# Side-chain swaps in a nanobody against SdhE

How does a binder grip a surface where carboxylates lie beside leucine and tryptophan side chains? Covering nonpolar atoms is favorable, but stripping water from a charge is costly unless a partner replaces it. This is the problem posed by a largely helical site on the FAD assembly factor SdhE from Sterolibacterium. All structures and outcomes here are computed predictions, untested by experiment.

Target sequence: MNMNPPVLSPGRLRWHSRRALLELDLVLERFWQRQEQDGKPLDDEQAQILGELLQLEDHDLWDMLCGRQAVADPRWQALVATLAKV

Starting nanobody: QVQLVESGGGLVQAGGSLRLSCAVSGRTDSTKEMGWFRQAPGKEREFVAGIRWLTGTTYVADSAKGRFTISRDNAKNSVYLQMDSLKPEDTALYYCAASRRLSPLGTMTESRVDYWGQGTQVTVSS

Predicted complex (target, then binder):
């Protein structure tokens, strides 16, 4: 890694979107299906935020999506809201 | 396993600066966050600053905001804490910390830390 945030490829992000928790795996798969349908790639900021969210353990990320846990990082709020609606 | 070795602590007058270093060795591919905690005598260990390893995103505790900066050097596998405008209340044993789990709380939490250094003493005289 260098001092600048890395640009995460869509392929790597989609790979890390596969989850053991079924409900979460399905949400992330629906997200990627919508991305494909829209044809608009994630911008660099969105890719960084998704990359951070995908580093959370399944239950931490799922608790945010379902509203059991507050979204403490304001940078995450918009993407978590998007994922919660897919 | 991950090993963490802190350096750069010492005695400094109020208003001065110090730079702490944490050399990281061993298996680092699973590390999600690194940071610094400190423990003053008679107090519980508290979060100071952290860095998310994937993105380089940093967080600094309110007590250190504007005065402390965390950074990393990937080539040297090291994390740094630049401490400026030091105050006597910054006197503490400073620990480097690493976690294999990203905290959902926007800061590192002590209970999720997997690896600790031995600590380096910072003493700020008035």
């Amino acid at each position: 890694m260098n001092m600048n945030p890395p640009v995460l490829s869509p392929g790597r992000l989609r790979w890390h979107s596969r989850r053991a928790l079924l409900e979460l795996d399905l949400v992330l798969e629906r997200f990627w299906q919508r991305q494909e349908q829209d044809g608009k790639p994630l911008d660099d900021e969105q890719a960084q935020i998704l990359g951070e969210l995908l580093q959370l353990e399944d239950h931490d990320l799922w608790d945010m999506l379902c509203g059991r846990q507050a979204v403490a990082d304001p940078r995450w709020q918009a993407l978590v809201a998007t994922l919660a609606k897919v | 396993q991950v090993q963490l070795v802190e350096s750069g602590g010492g005695l400094v007058q109020a208003g001065g600066s110090l730079r702490l270093s944490c050399a990281v060795s061993g298996r680092t591919d699973s590390t999600k966050e690194m940071g610094w905690f400190r423990q003053a005598p008679g107090k519980e260990r508290e979060f100071v600053a952290g860095i998310r390893w994937l993105t380089g995103t940093t967080y600094v505790a309110d007590s250190a905001k504007g005065r402390f900066t965390i950074s990393r050097d990937n080539a040297k596998n090291s994390v740094y804490l630049q401490m400026d405008s030091l105050k006597p209340e910054d006197t503490a044993l400073y620990y480097c910390a690493a976690s294999r789990r990203l905290s959902p709380l926007g800061t590192m939490t002590e209970s999720r830390v997997d690896y600790w250094g031995q600590g380096t003493q910072v003493t700020v005289s008035s």

Numbering is sequential along each chain and follows no antibody scheme. Each round modifies the running best, initially the starting nanobody, and is judged against it.

## Round 1: proline 104 to glycine

In the binder's CDR3 loop, Pro104 rests against target Asp60. Glycine is predicted to be strongly deleterious, leaving no reliable binding pose. Proline restrains a backbone and glycine frees it, so the loop may lose its shape.

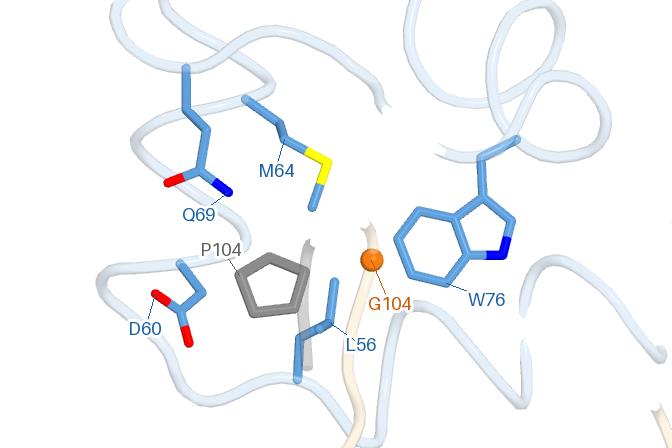
Proline 104 (gray) to glycine (orange), overlaid on the earlier pose, with target Leu56, Asp60 and Gln69 in blue. Each close-up shows one of several predicted models, with close polar atoms joined by dashes; only those that persist from model to model count as bonds in the text.

## Round 2: glycine 106 to aspartate

Gly106 of CDR3 only grazes target Ala72. This swap is predicted to be highly deleterious. The complex becomes uncertain, perhaps because the added carboxylate repels target Asp73.

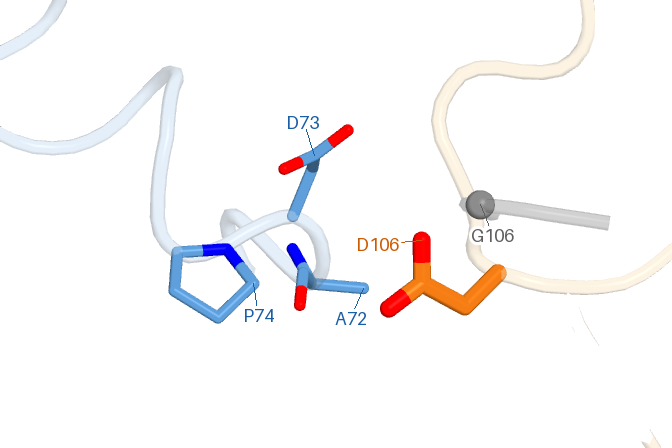
Glycine 106 to aspartate, beside target Ala72, Asp73 and Pro74.

## Round 3: arginine 52 to histidine

Arg52 in CDR2 forms salt bridges with target Glu52 and Asp73 and leans on Trp76, though the target's positive Arg75 is close. Histidine is predicted to be severely deleterious, with no dependable pose. Shorter and mostly uncharged, it probably cannot bridge the two acids.

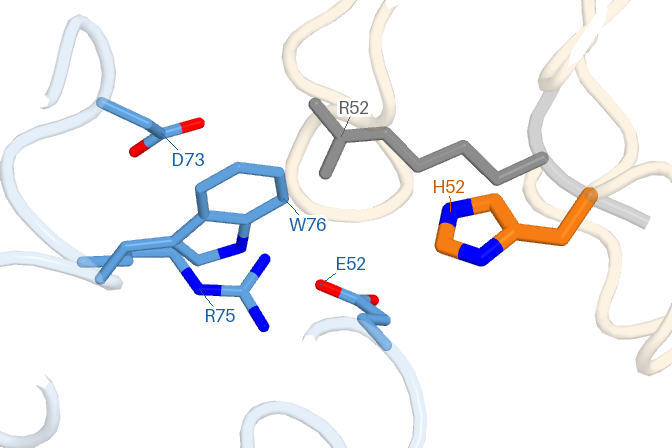
Arginine 52 to histidine, among target Glu52, Asp73, Arg75 and Trp76.

## Round 4: leucine 54 to isoleucine

Leu54 of CDR2 nestles against target Leu8, Gly51 and Gln55. Its isomer is predicted to be strongly deleterious, and the binder's placement becomes unclear. Isoleucine branches nearer the backbone, which suggests that shape matters here as well as hydrophobicity.

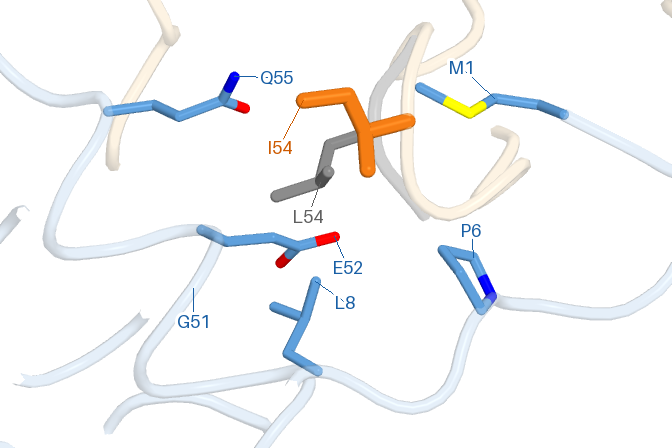
Leucine 54 to isoleucine, overlaid on the earlier pose near target Leu8, Gly51 and Gln55.

## Round 5: threonine 31 to isoleucine

Thr31 in CDR1 has no consistent contact with the target. The prediction for isoleucine is strongly deleterious, with no trustworthy pose. The starting contacts do not explain this.

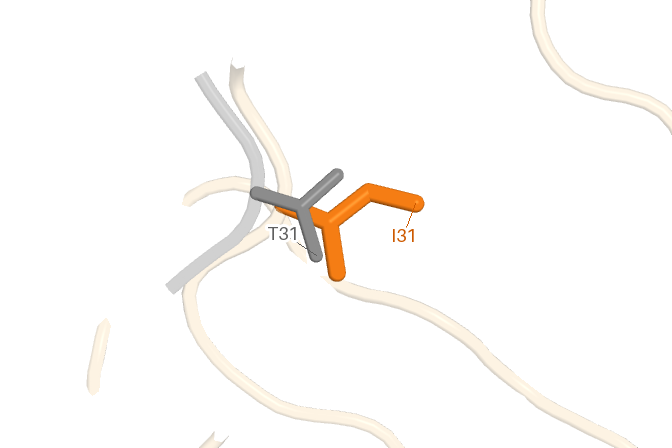
Threonine 31 to isoleucine, with no target residue close enough to draw.

## Round 6: leucine 54 to lysine

Lysine replaces the binder leucine that touches target Leu8, Gly51 and Gln55. It is predicted to be highly deleterious, and no clear complex emerges. Burying a charge is probably costly, and lysine, like isoleucine, lacks leucine's shape.

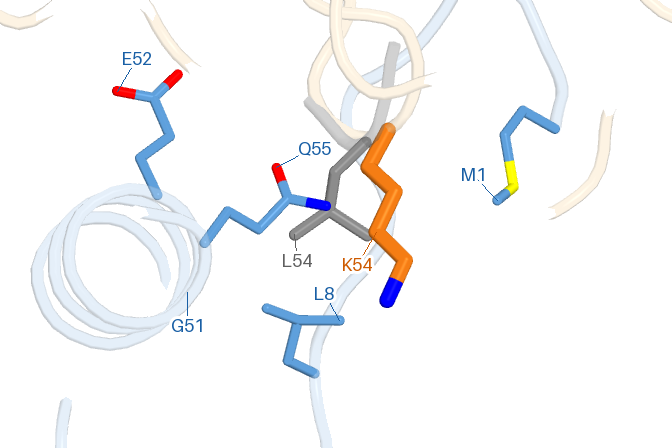
Leucine 54 to lysine, overlaid on the earlier pose near target Leu8, Glu52 and Gln55.

## Round 7: tyrosine 59 to glycine

Tyr59 of CDR2 hydrogen-bonds to target Asp73. Removing its side chain is predicted to be severely deleterious, leaving the pose in doubt. Both the lost bond and a looser backbone could contribute.

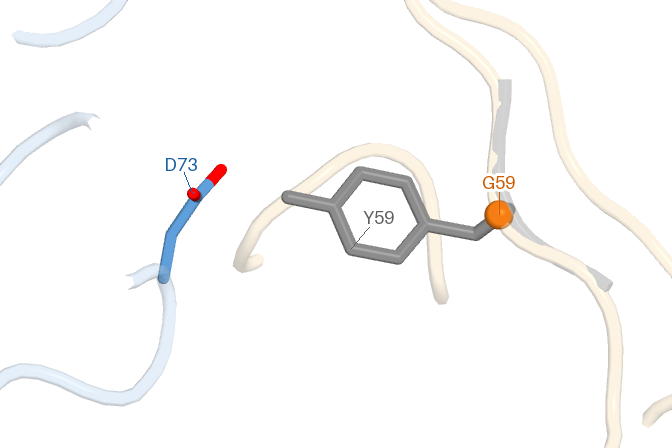
Tyrosine 59 to glycine, overlaid on the earlier pose beside target Asp73.

## Round 8: tryptophan 53 to alanine

Trp53 in CDR2 makes no lasting target contact. Alanine is predicted to be strongly deleterious, and the binder cannot be placed reliably. The starting contacts offer no reason, though the large ring may brace the loop carrying binder Arg52 and Leu54.

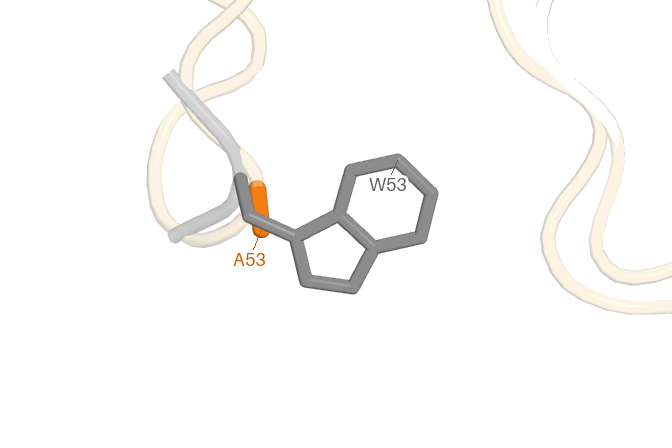
Tryptophan 53 to alanine, overlaid on the earlier pose, with no target residue near enough to show.

## Round 9: proline 104 to asparagine

A polar amide replaces the binder ring that meets target Asp60. The predicted effect is highly deleterious, without a settled pose. As with glycine, lost backbone restraint is a plausible cause. The starting nanobody remains the running best.

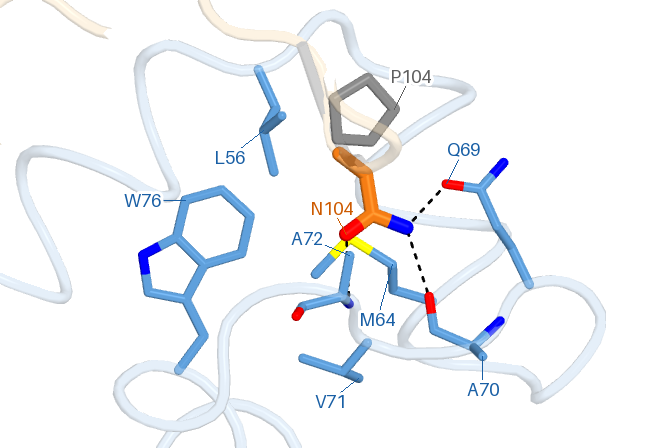
Proline 104 to asparagine, near target Leu56, Met64, Gln69 and Trp76.

## Round 10: glycine 106 to phenylalanine

An aromatic side chain goes where binder Gly106 brushes target Ala72. The swap is predicted to be strongly beneficial, and this design becomes the running best.

Phe106 lies against target Asp73. Elsewhere, binder Leu54 reaches target Glu52, and binder Leu102 gains a backbone-to-backbone hydrogen bond with target Gln55 while leaving Leu56. Target Glu52 loses its hydrogen bond to binder Thr57 and its packing with binder Arg52, although the salt bridge stays. The ring probably covers unused surface without aspartate's repulsion, letting the interface settle differently.

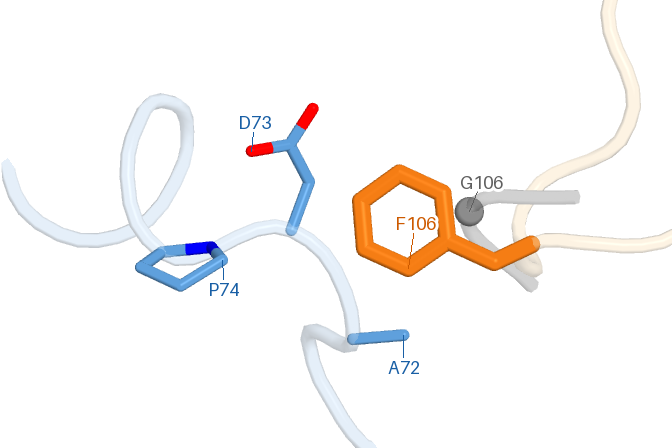
Glycine 106 to phenylalanine, beside target Ala72, Asp73 and Pro74.

## Round 11: lysine 32 to aspartate

Lys32 of CDR1 lies along target Gln55. Reversing its charge is predicted to be deleterious, so lysine stays. Asp32 still touches that glutamine, so the cost may come from bringing negative charge toward an acidic surface.

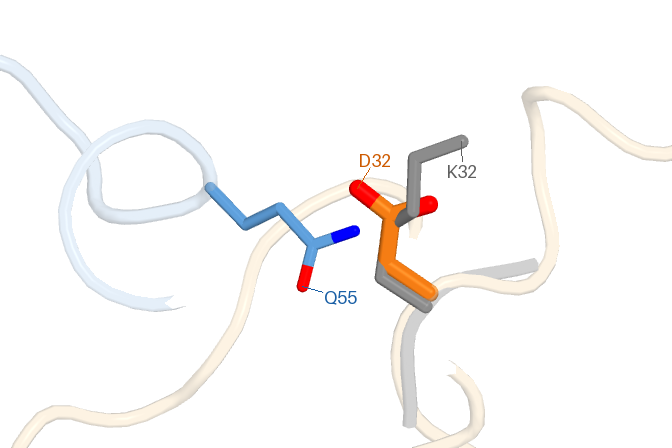
Lysine 32 to aspartate, next to target Gln55.

## Round 12: phenylalanine 106 to glutamine

Binder Phe106 covers target Asp73. Glutamine in its place is predicted to be deleterious, and phenylalanine is kept. Gln106 touches target Ala72 and Asp73, but the wider changes of round 10 reverse, and the backbone bond from binder Leu102 to target Gln55 disappears. The ring's value may therefore lie in the arrangement it supports across the interface.

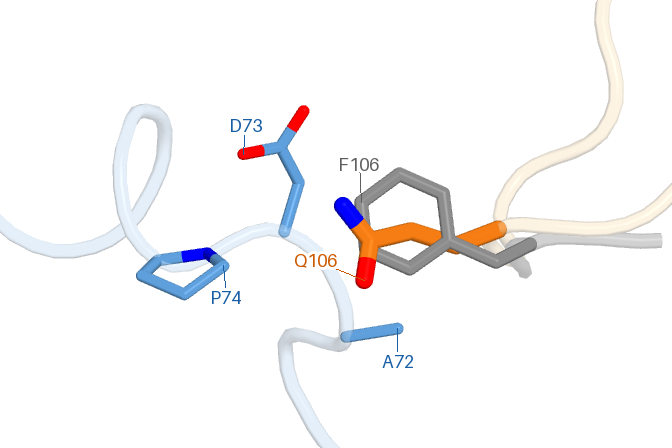
Phenylalanine 106 to glutamine, beside target Ala72, Asp73 and Pro74.

## Round 13: lysine 32 to tyrosine and threonine 55 to tyrosine

Binder Lys32 contacts target Gln55, while Thr55 in CDR2 sits against target Gln48 and Glu52, hydrogen-bonding to the latter. Together the swaps are predicted to be strongly deleterious, and neither is kept.

Both tyrosines retain the old packing partners, and binder Leu102 gains contact with target Leu56 and Trp76, but the hydrogen bond to Glu52 is gone. That loss, the missing positive charge or the added bulk could be responsible; the paired swaps cannot separate them.

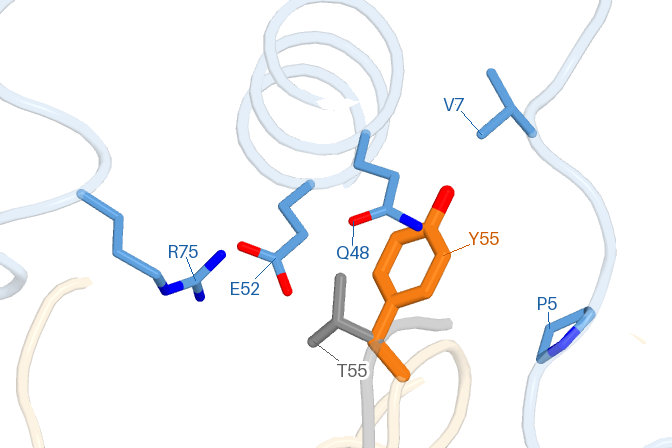
Threonine 55 to tyrosine, near target Gln48, Glu52 and Arg75.

## Round 14: leucine 105 to methionine and threonine 107 to glutamine

In CDR3, Leu105 skims target Gln69 and Ala72, and Thr107 has no regular target partner. The pair is predicted to be beneficial, and both swaps join the running best.

Met105 now rests on target Ala72, while Gln107 still lacks a steady contact. Flexible, unbranched methionine may follow this target loop more closely, but neither swap is tested alone, so the credit belongs to the pair.

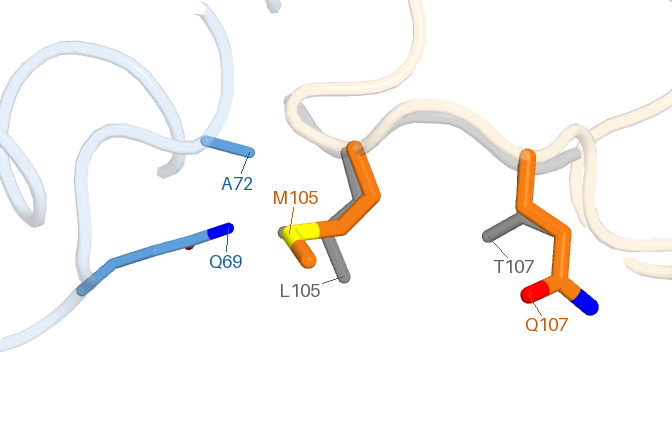
Leucine 105 to methionine and threonine 107 to glutamine, with target Gln69 and Ala72.

## Round 15: threonine 57 to tyrosine and methionine 105 to tryptophan

Thr57 of CDR2 lightly touches target Glu52 and Arg75, and binder Met105 meets target Ala72. This combination is predicted to be severely deleterious and is dropped. No credible pose remains; either large ring might crowd the interface.

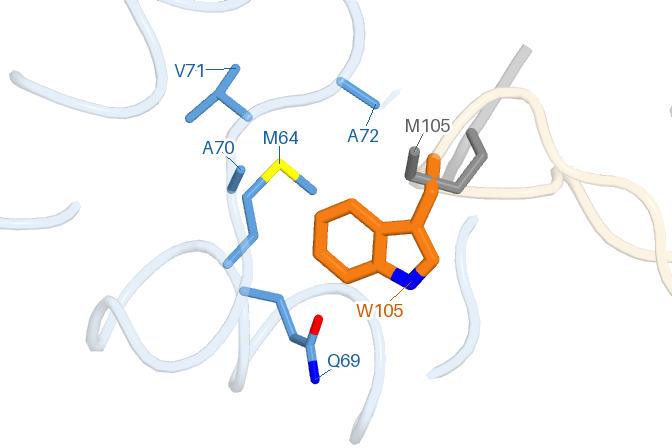
Methionine 105 to tryptophan, near target Met64, Gln69 and Ala72.

## Round 16: proline 104 to methionine

In the running best, binder Pro104 fits against target Leu56, Asp60 and Gln69. Methionine is predicted to be highly deleterious, with an unresolved pose, so proline stays. Tiny, polar and hydrophobic replacements all fare badly, pointing to a need for proline's ring geometry.

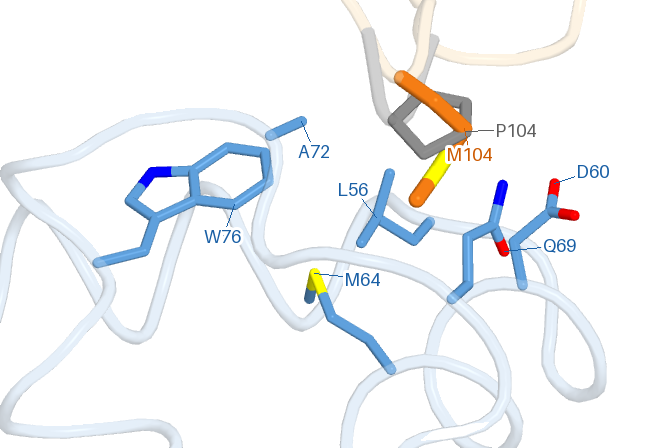
Proline 104 to methionine, among target Leu56, Asp60, Gln69 and Trp76.

## The resulting design

The overall best comes from round 14 and carries glycine 106 to phenylalanine, leucine 105 to methionine and threonine 107 to glutamine. Relative to the start, the combination is predicted to be strongly beneficial, and its interface is modelled with confidence.

Final sequence: QVQLVESGGGLVQAGGSLRLSCAVSGRTDSTKEMGWFRQAPGKEREFVAGIRWLTGTTYVADSAKGRFTISRDNAKNSVYLQMDSLKPEDTALYYCAASRRLSPMFQMTESRVDYWGQGTQVTVSS

This model also engages the target's N-terminus. Binder Val24, Thr28, Thr31 and Trp53 gather around target Met3, whose backbone hydrogen-bonds to binder Trp53, Asn74 and Asn77. This might bear on rounds 5 and 8, although those contacts are not steady in the starting design.

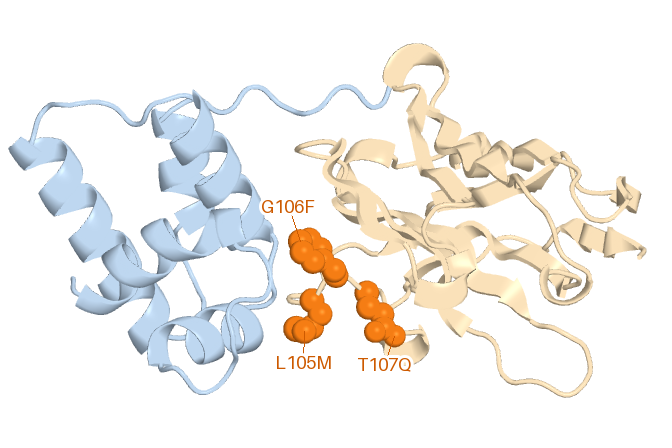
The final complex, with the target pale blue, the binder pale orange and the changed side chains as orange spheres.

## What this target wants from a binder

In CDR2, the predictions favor arginine at 52 to pair with target Glu52 and Asp73, leucine's particular shape at 54, and hydrogen-bond donors such as Thr55 and Tyr59. In CDR3, they favor rigid proline at 104, an aromatic ring at 106 against target Asp73, and Met105 together with Gln107. Binder Leu102 and Arg112, never swapped, add a backbone bond to target Gln55 and a salt bridge to target Asp60, respectively.

On the binder, the predictions argue against acids at 32 or 106, lysine at 54, and the paired large aromatics tried at 32 and 55 or at 57 and 105. They also favor keeping Thr31 and Trp53: a residue with no steady contact in one model is not necessarily free to change.